The target is a Phage-Barnase-EndoU-ColicinE5/D-RelE like nuclease 3 domain-containing protein from Caudoviricetes.

Target sequence: MGKTFYSKRRTTCKSRQKKKHINQMSTQELLHCKNLLQYSLIINDKFILTKHTKDKLKTFLNLGKLKGMIYSDSFNLDNIIEYNETVLGENTYKRVLVRHPEIVTVENQVCYQYCVIEIQTGKIITVYYNKTHDSHKTLDLSYYDESLKIIKR

Starting minibinder, 78 residues: GARALREELLRAARRVRRVVERRLRERGGRYREELERMLEVIAFLTAAARAGASAAESRDGLRRLSRMLDVIAYNASQ

Structure prediction before any mutation:
Amino acid sequence: MGKTFYSKRRTTCKSRQKKKHINQMSTQELLHCKNLLQYSLIINDKFILTKHTKDKLKTFLNLGKLKGMIYSDSFNLDNIIEYNETVLGENTYKRVLVRHPEIVTVENQVCYQYCVIEIQTGKIITVYYNKTHDSHKTLDLSYYDESLKIIKR
Amino acid sequence: GARALREELLRAARRVRRVVERRLRERGGRYREELERMLEVIAFLTAAARAGASAAESRDGLRRLSRMLDVIAYNASQ
């Protein structure tokens, strides 16, 4: 009898993602996310927009400026918004939500662009917009796990 | 020429590989996956140089190796 009750219940898809918000991260954790982004860019040589993500864009996403920010010594850590670990099968994907440095106008609103970058692949797996004046961009923290260990050892 | 750039690429790849391998011994748990992936890229660049990479390909490879060193130096200063 090798099967356990917990094993079956834990495989439901909703419990396979854990995430930590910038308001829950130490400076060291934010620096770690910056380092992961830099390693990803070097390993994958570029960030890649998927066709799905391209089809969702409402404006041009400047990949050169994103790359420039990530390599910059003065990279503003406030642009790291969320760290996410997503389990798909036997793989754990590290994803970082980053605020793009370029402000854009979308439907007459001045907006930031937000990108979810998958560290292992360099893929930008989602892009969305939020008004620069939105004081609620931190969202409902009850969906976040402040105990998530970003720095592994 | 292209041959000189390929030779430079091979020398740079050997040097950067040593740096990455040292870091794996010292920080094996922290960035192990990323550093191991860097070794794969270095191996690819080495193979390209041996197979007759163009001057443009060799310059691009040198640029990538230089960025690896920059990122590793950043991590060391933190």

All structures and binding outcomes here were computed by a predictive model, not measured in the lab.

The first mutant combined Glu33Asp in the binder's second helix with Arg67Ala in its third, and it ranked far worse than the starting design, which remained the reference. Glu33 had formed a salt bridge with target Lys94, while Arg67 had rested against target Tyr71. Both substitutions shortened a side chain and may have put those partners out of reach, but the model could not place the mutant reliably enough to tell.

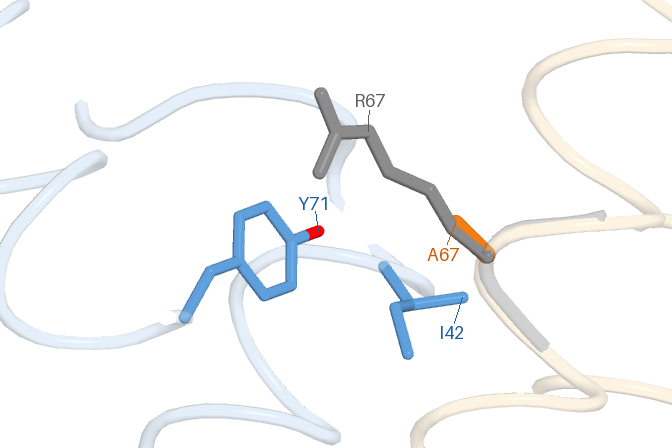
Arg67Ala on the reference pose, with the old side chain in gray, the new one in orange, and target Ile42 and Tyr71 in blue. These views use one predicted model apiece and draw its polar contacts as dashes; only those that persist from model to model count as bonds in the text.

Glu34Asn with Val71Ser was predicted to destabilize the complex severely. In the second helix, Glu34 had lain against target Leu36, Tyr39 and Ile43 and paired with Lys94. In the third, Val71 had touched target Gln38, Tyr39 and Ile42. No dependable pose emerged. Asparagine lacks glutamate's charge and serine offers little nonpolar surface, so either could have been responsible.

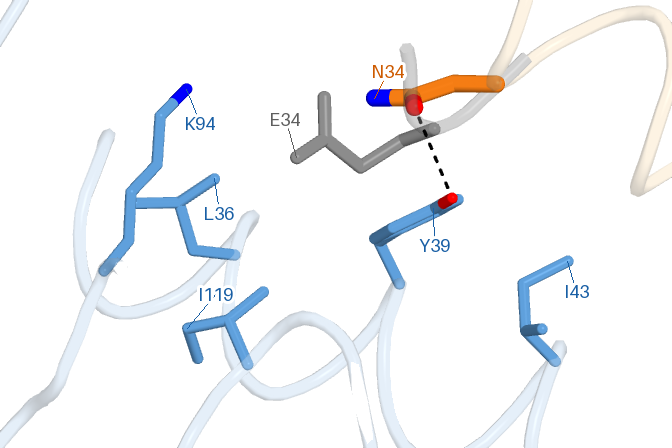
Glu34Asn among target Leu36, Tyr39, Ile43, Lys94 and Ile119.

Pairing Glu34Asn with Arg64Ile also had a strongly negative predicted effect. Arg64, in the third helix, had leaned on target Asp45 and formed a salt bridge with it, which isoleucine cannot do. This mutant thus removed a charged partner for both target Lys94 and Asp45, a plausible reason why its position on the target became uncertain.

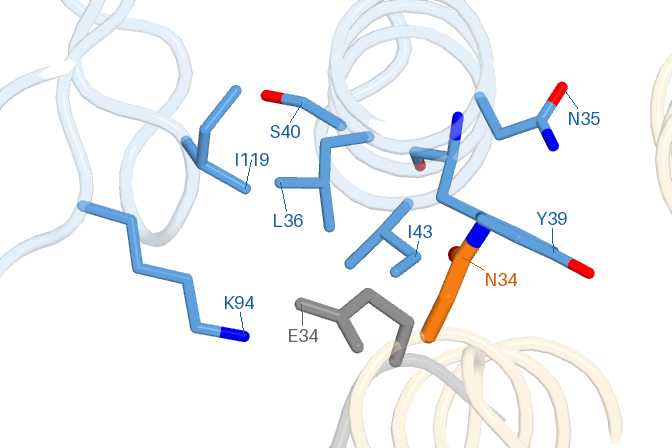
Glu34Asn overlaid on the reference pose, near target residues including Leu36, Tyr39, Ile43 and Lys94.

A mutant carrying Tyr31Lys and Arg67Tyr underperformed badly in silico. From the loop between the first two helices, Tyr31 had hydrogen-bonded to target His32 and Asn35 and also nestled against Leu36 and Tyr39. A flexible lysine is probably a poor stand-in for that ring, although the tyrosine replacing Arg67 beside target Tyr71 may have contributed too. Without a trustworthy pose, the new contacts could not be read.

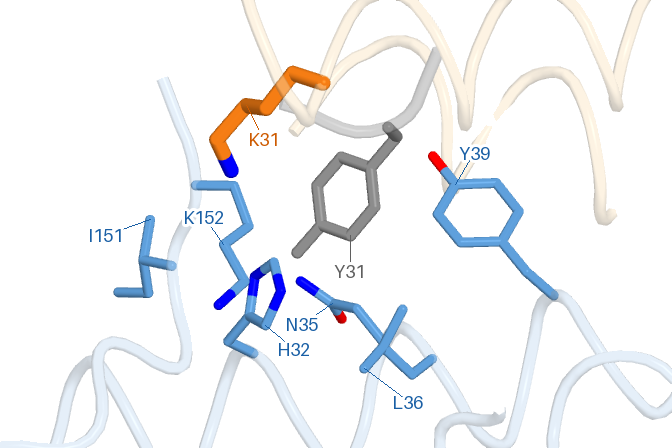
Tyr31Lys on the reference pose, with target His32, Asn35, Leu36, Tyr39, Ile151 and Lys152.

Tyr31His together with Asn75Arg was predicted to impair binding greatly. Histidine kept a ring in the binder's loop, but a smaller one without tyrosine's hydroxyl. Near the end of the third helix, Asn75 had hydrogen-bonded to target Asn35 and Tyr39, a spacing that a long arginine might not match. The model settled on no clear arrangement, and neither substitution could be singled out.

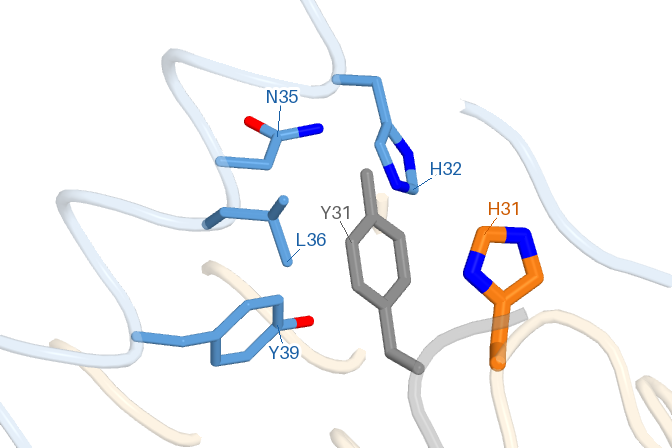
Tyr31His superimposed on the reference pose beside target His32, Asn35, Leu36 and Tyr39.

With Glu33His and Arg67Phe, the design ranked far worse. Histidine took away the negative charge that had paired with target Lys94, and phenylalanine put a rigid ring where a flexible arginine had met target Tyr71. Two aromatic rings can stack well, but there was no reliable complex to show whether these did, or whether the lost salt bridge mattered more.

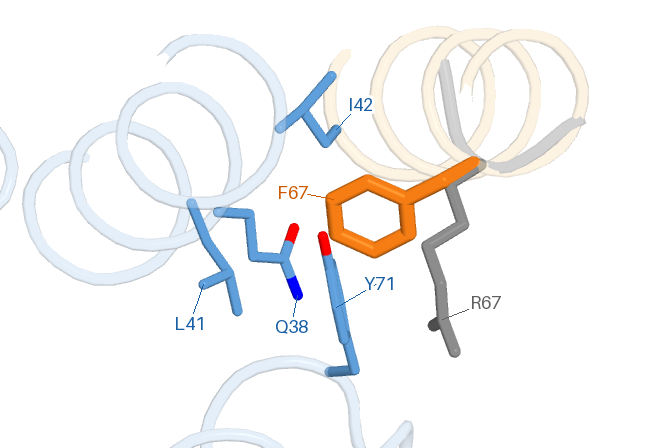
Arg67Phe on the reference pose, with target Gln38, Leu41, Ile42 and Tyr71.

The single substitution Met68Leu, in the third helix, was predicted to destabilize the complex substantially. Met68 had pressed against target Ile42, whereas leucine kept no consistent contact. The binder shifted, losing the hydrogen bonds from Tyr31 to target His32 and from Arg37 to the backbone of target Gln120, along with the salt bridge from Arg64 to target Asp45. Since both side chains are nonpolar, methionine's longer, unbranched shape seems to have been what counted.

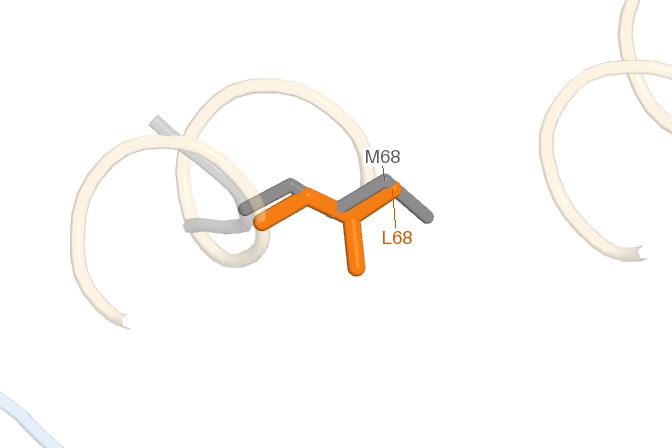
Met68Leu, with the reference binder laid onto the new pose and no target residue near enough to draw.

For Met38Asn, in the second helix, the predicted effect was large and negative. Met38 had covered a hydrophobic patch formed by target Tyr39, Ile42 and Ile43, and with asparagine there the binder could not be placed with confidence. A short amide would probably cover less of that patch while giving up favorable contacts with water. The starting design was still the reference.

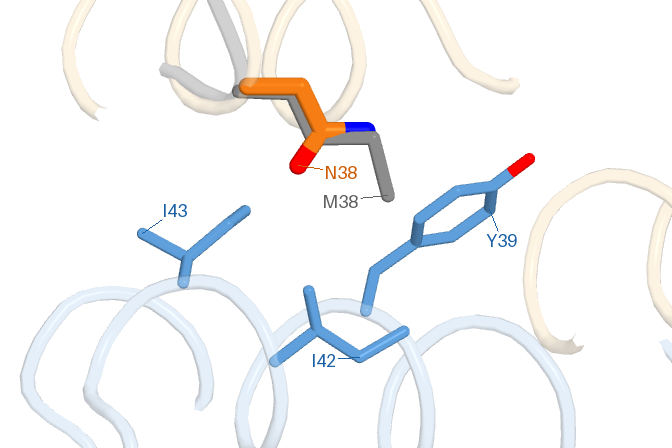
Met38Asn overlaid on the reference pose, facing target Tyr39, Ile42 and Ile43.

Arg27Ser, in the first helix, ranked better and became the new reference. Neither arginine nor serine made a lasting contact with the target, so local contacts do not explain the result. Elsewhere, binder Glu33 gained a hydrogen bond to target Gln120 and binder Tyr74 came against target Gln38, while binder Val41 lost touch with target Ile43. The effect was presumably indirect.

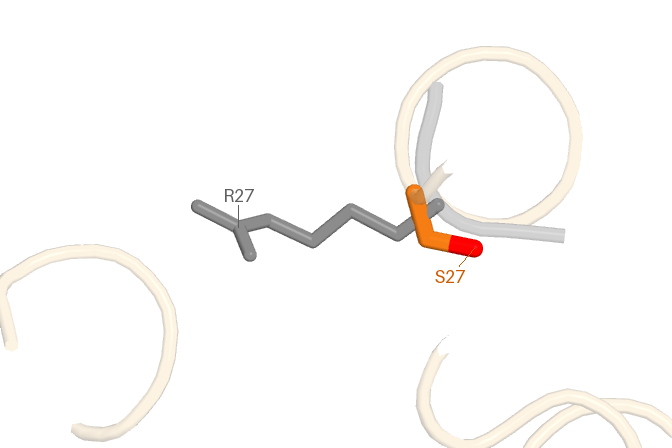
Arg27Ser, with no target residue close enough to be shown.

On that background, Arg37Thr was predicted to impair binding sharply. From the second helix, Arg37 had lain along target Ile43 and hydrogen-bonded to Asn44 and the backbone of Gln120. Threonine touched target Tyr39 and Ile43 but made neither bond, and the binder adopted a different pose. Arginine's long reach and polar tip may have helped set the orientation.

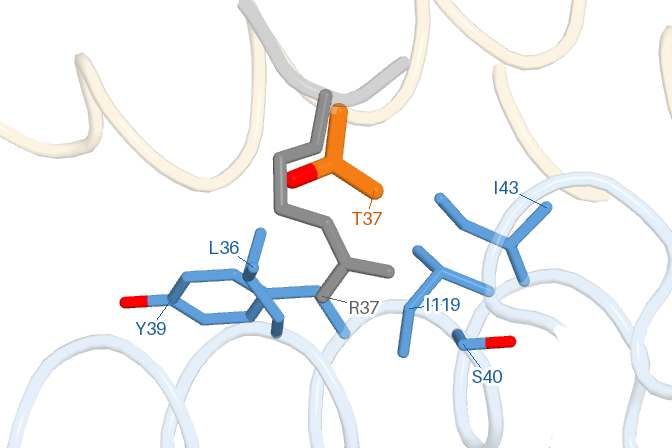
Arg37Thr near target Leu36, Tyr39, Ser40, Ile43 and Ile119, with the reference binder laid onto the new pose.

Arg37Ile underperformed the reference in silico by a wide margin as well. Isoleucine found nonpolar company in target Leu36, Tyr39 and Ile43, again in a different pose and without arginine's hydrogen bonds. Taken together, the two mutants suggest that packing by a short, branched side chain could not replace what arginine supplied at this stage.

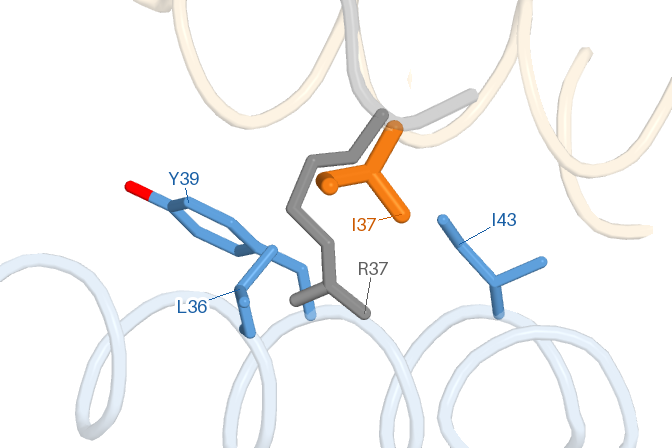
Arg37Ile beside target Leu36, Tyr39 and Ile43, with the reference binder fitted to the new pose.

Asp60Arg and Arg67Leu, both in the third helix, were together predicted to improve binding and joined Arg27Ser in the reference. Asp60 had sat near the like charge of target Asp45. Arginine turned that repulsion into a salt bridge, though it also approached the positive target Lys46. Leu67 settled against target Gln38, Leu41 and Ile42, where Arg67 had touched Ile42 and Tyr71. Better charge matching and nonpolar packing could both have helped.

The pose shifted too. Binder Arg64 gained a hydrogen bond to the backbone of target Ile42, and binder Tyr74 reached target Leu31 and bonded to His32. Meanwhile, binder Tyr31 gave up its hydrogen bonds to target His32 and Asn35.

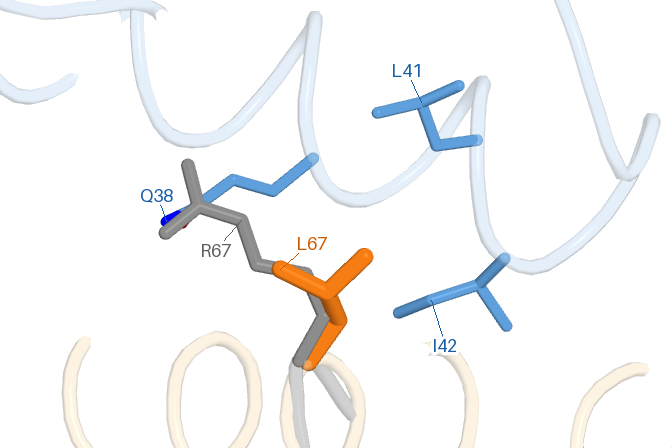
Arg67Leu with target Gln38, Leu41 and Ile42, the previous binder laid onto the new pose.

Asn75Asp ranked far worse than this updated reference. Asn75 had by now only grazed target Asn35, whereas aspartate hydrogen-bonded to target Tyr39. The binder moved, restoring Tyr31's bonds to target His32 and Asn35 but pulling Leu67 off target Gln38 and Tyr74 off target His32. The added hydrogen bonds apparently did not compensate for unseating the third helix.

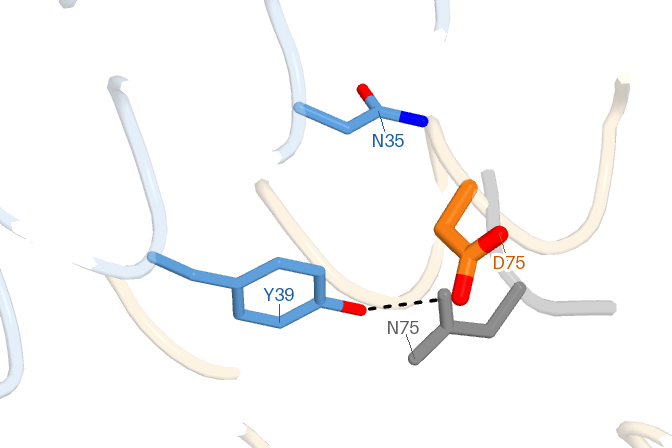
Asn75Asp next to target Asn35 and Tyr39.

The predicted effect of Arg30Glu with Arg60Tyr was negative, though less dramatically so. Loop position 30 only brushed target Arg153 with either side chain. Tyr60 lost the salt bridge to target Asp45 and made just a glancing contact with target Lys67. That loss may have outweighed the gains elsewhere, where binder Tyr31 met target Lys152 and Arg153 and binder Glu34 paired with Lys152. Neither substitution was kept.

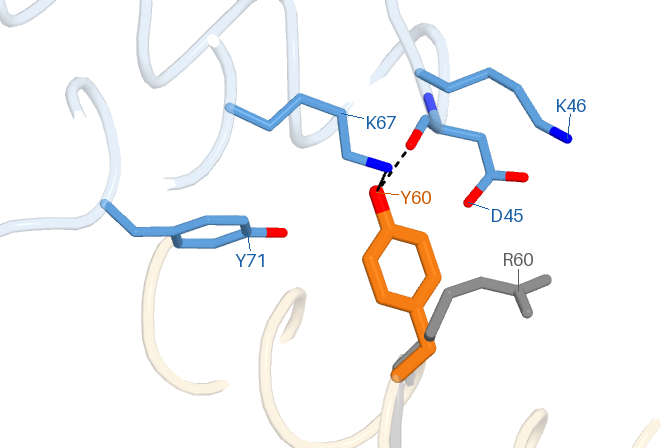
Arg60Tyr among target Asp45, Lys46, Lys67 and Tyr71, with the reference binder placed on the new pose.

Combining Arg64His with Gln78Met was predicted to destabilize the complex heavily. Arg64 had packed against target Ile42 and Asp45, bonding to the backbone of the first and pairing with the charge of the second. The binder's terminal Gln78 had merely skimmed target Gln28 and Ile151. No credible pose resulted. The shorter, mostly neutral histidine is the likelier cause, but it was not tested alone.

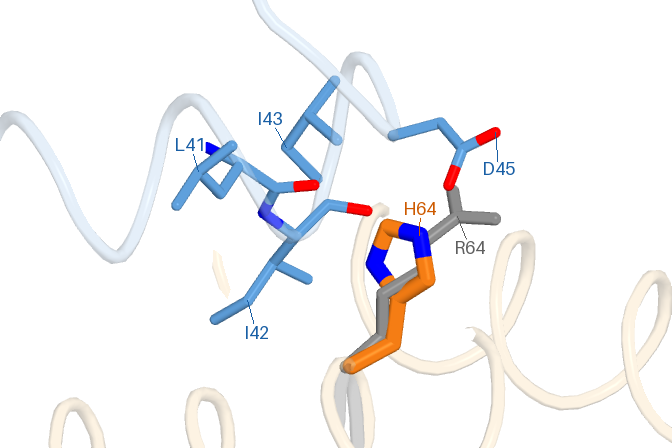
Arg64His on the reference pose, near target Leu41, Ile42, Ile43 and Asp45.

Arg64Met plus Tyr74Ser greatly underperformed in silico. Methionine can mimic arginine's nonpolar stem but not its charged tip. In the same helix, serine removed a ring that had spanned target Leu31, His32 and Asn35 and carried a hydrogen bond to His32. The binder's placement became uncertain, plausibly because the helix lost support at two separate points.

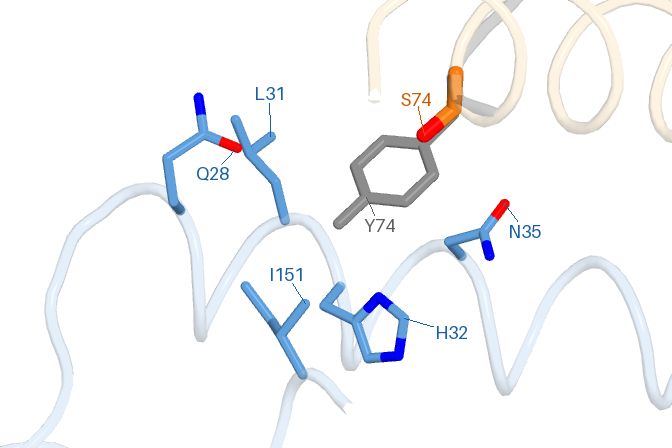
Tyr74Ser overlaid on the reference pose, with target Gln28, Leu31, His32, Asn35 and Ile151.

Leu35Tyr in the second helix and Asp70Asn in the third were jointly predicted to stabilize the complex, and both were kept. Binder position 35 had no persistent target contact before or after. Asp70 had lightly touched target Gln38, and Asn70 brushed both Gln38 and Asp73, so removing a negative charge near that target aspartate may have helped. Binder Tyr31 and Tyr74 gained packing against target Lys152, and binder Glu34 formed a salt bridge with it, while Tyr74 lost its earlier hydrogen bond to target His32. The substituted residues' own contacts explain little of this.

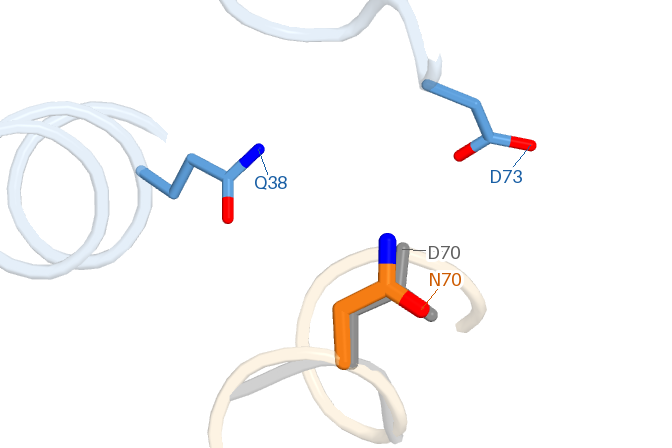
Asp70Asn beside target Gln38 and Asp73, with the previous binder laid onto the new pose.

That mutant was the best design overall. It carried Arg27Ser, Leu35Tyr, Asp60Arg, Arg67Leu and Asp70Asn, ranked far better than the start and had a confidently predicted interface.

Final sequence: GARALREELLRAARRVRRVVERRLRESGGRYREEYERMLEVIAFLTAAARAGASAAESRRGLRRLSLMLNVIAYNASQ

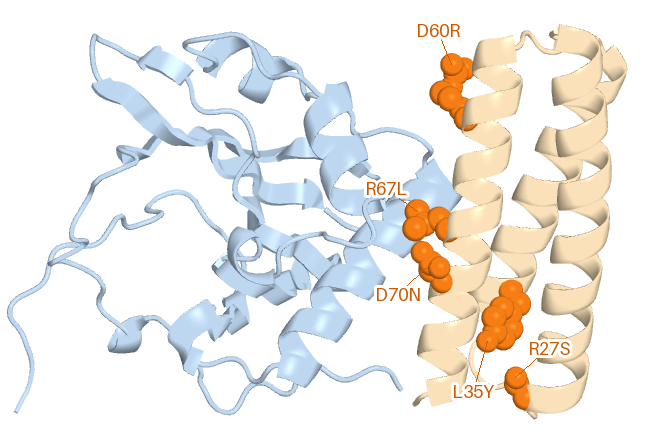
The whole final complex, with the target in pale blue, the binder in pale orange and the side chains that differ from the start as orange spheres.

Against this target, the predictions favor a binder that covers the helical surface around target Gln38, Tyr39, Ile42 and Ile43 with nonpolar side chains. In the final model, binder Met38, Leu67, Met68 and Val71 surrounded target Ile42, while binder Val41 and Arg37 covered target Ile43. The single substitutions give the clearest guidance: keep methionine at 38 and 68, a long arginine at 37 and a neutral asparagine at 75.

Around that core, the predictions favor complementary charges and broad aromatic contacts. Binder Arg64 engaged target Asp45 and the backbone of Ile42, and binder Glu34 paired with target Lys152. Binder Tyr74 lay across target Leu31, His32, Asn35 and Lys152, and binder Tyr31 against target Lys152 and Arg153. Acidic residues at binder positions 60 and 70, near target Asp45 and Asp73, seem best avoided, although Arg60's salt bridge was not among the final contacts. The evidence for all these outer positions came from paired substitutions, so it is less certain.

The predictions disfavor a short polar residue on the hydrophobic patch, branched replacements for the long side chains at 37 and 68, and a new hydrogen bond that comes at the expense of the third helix's packing.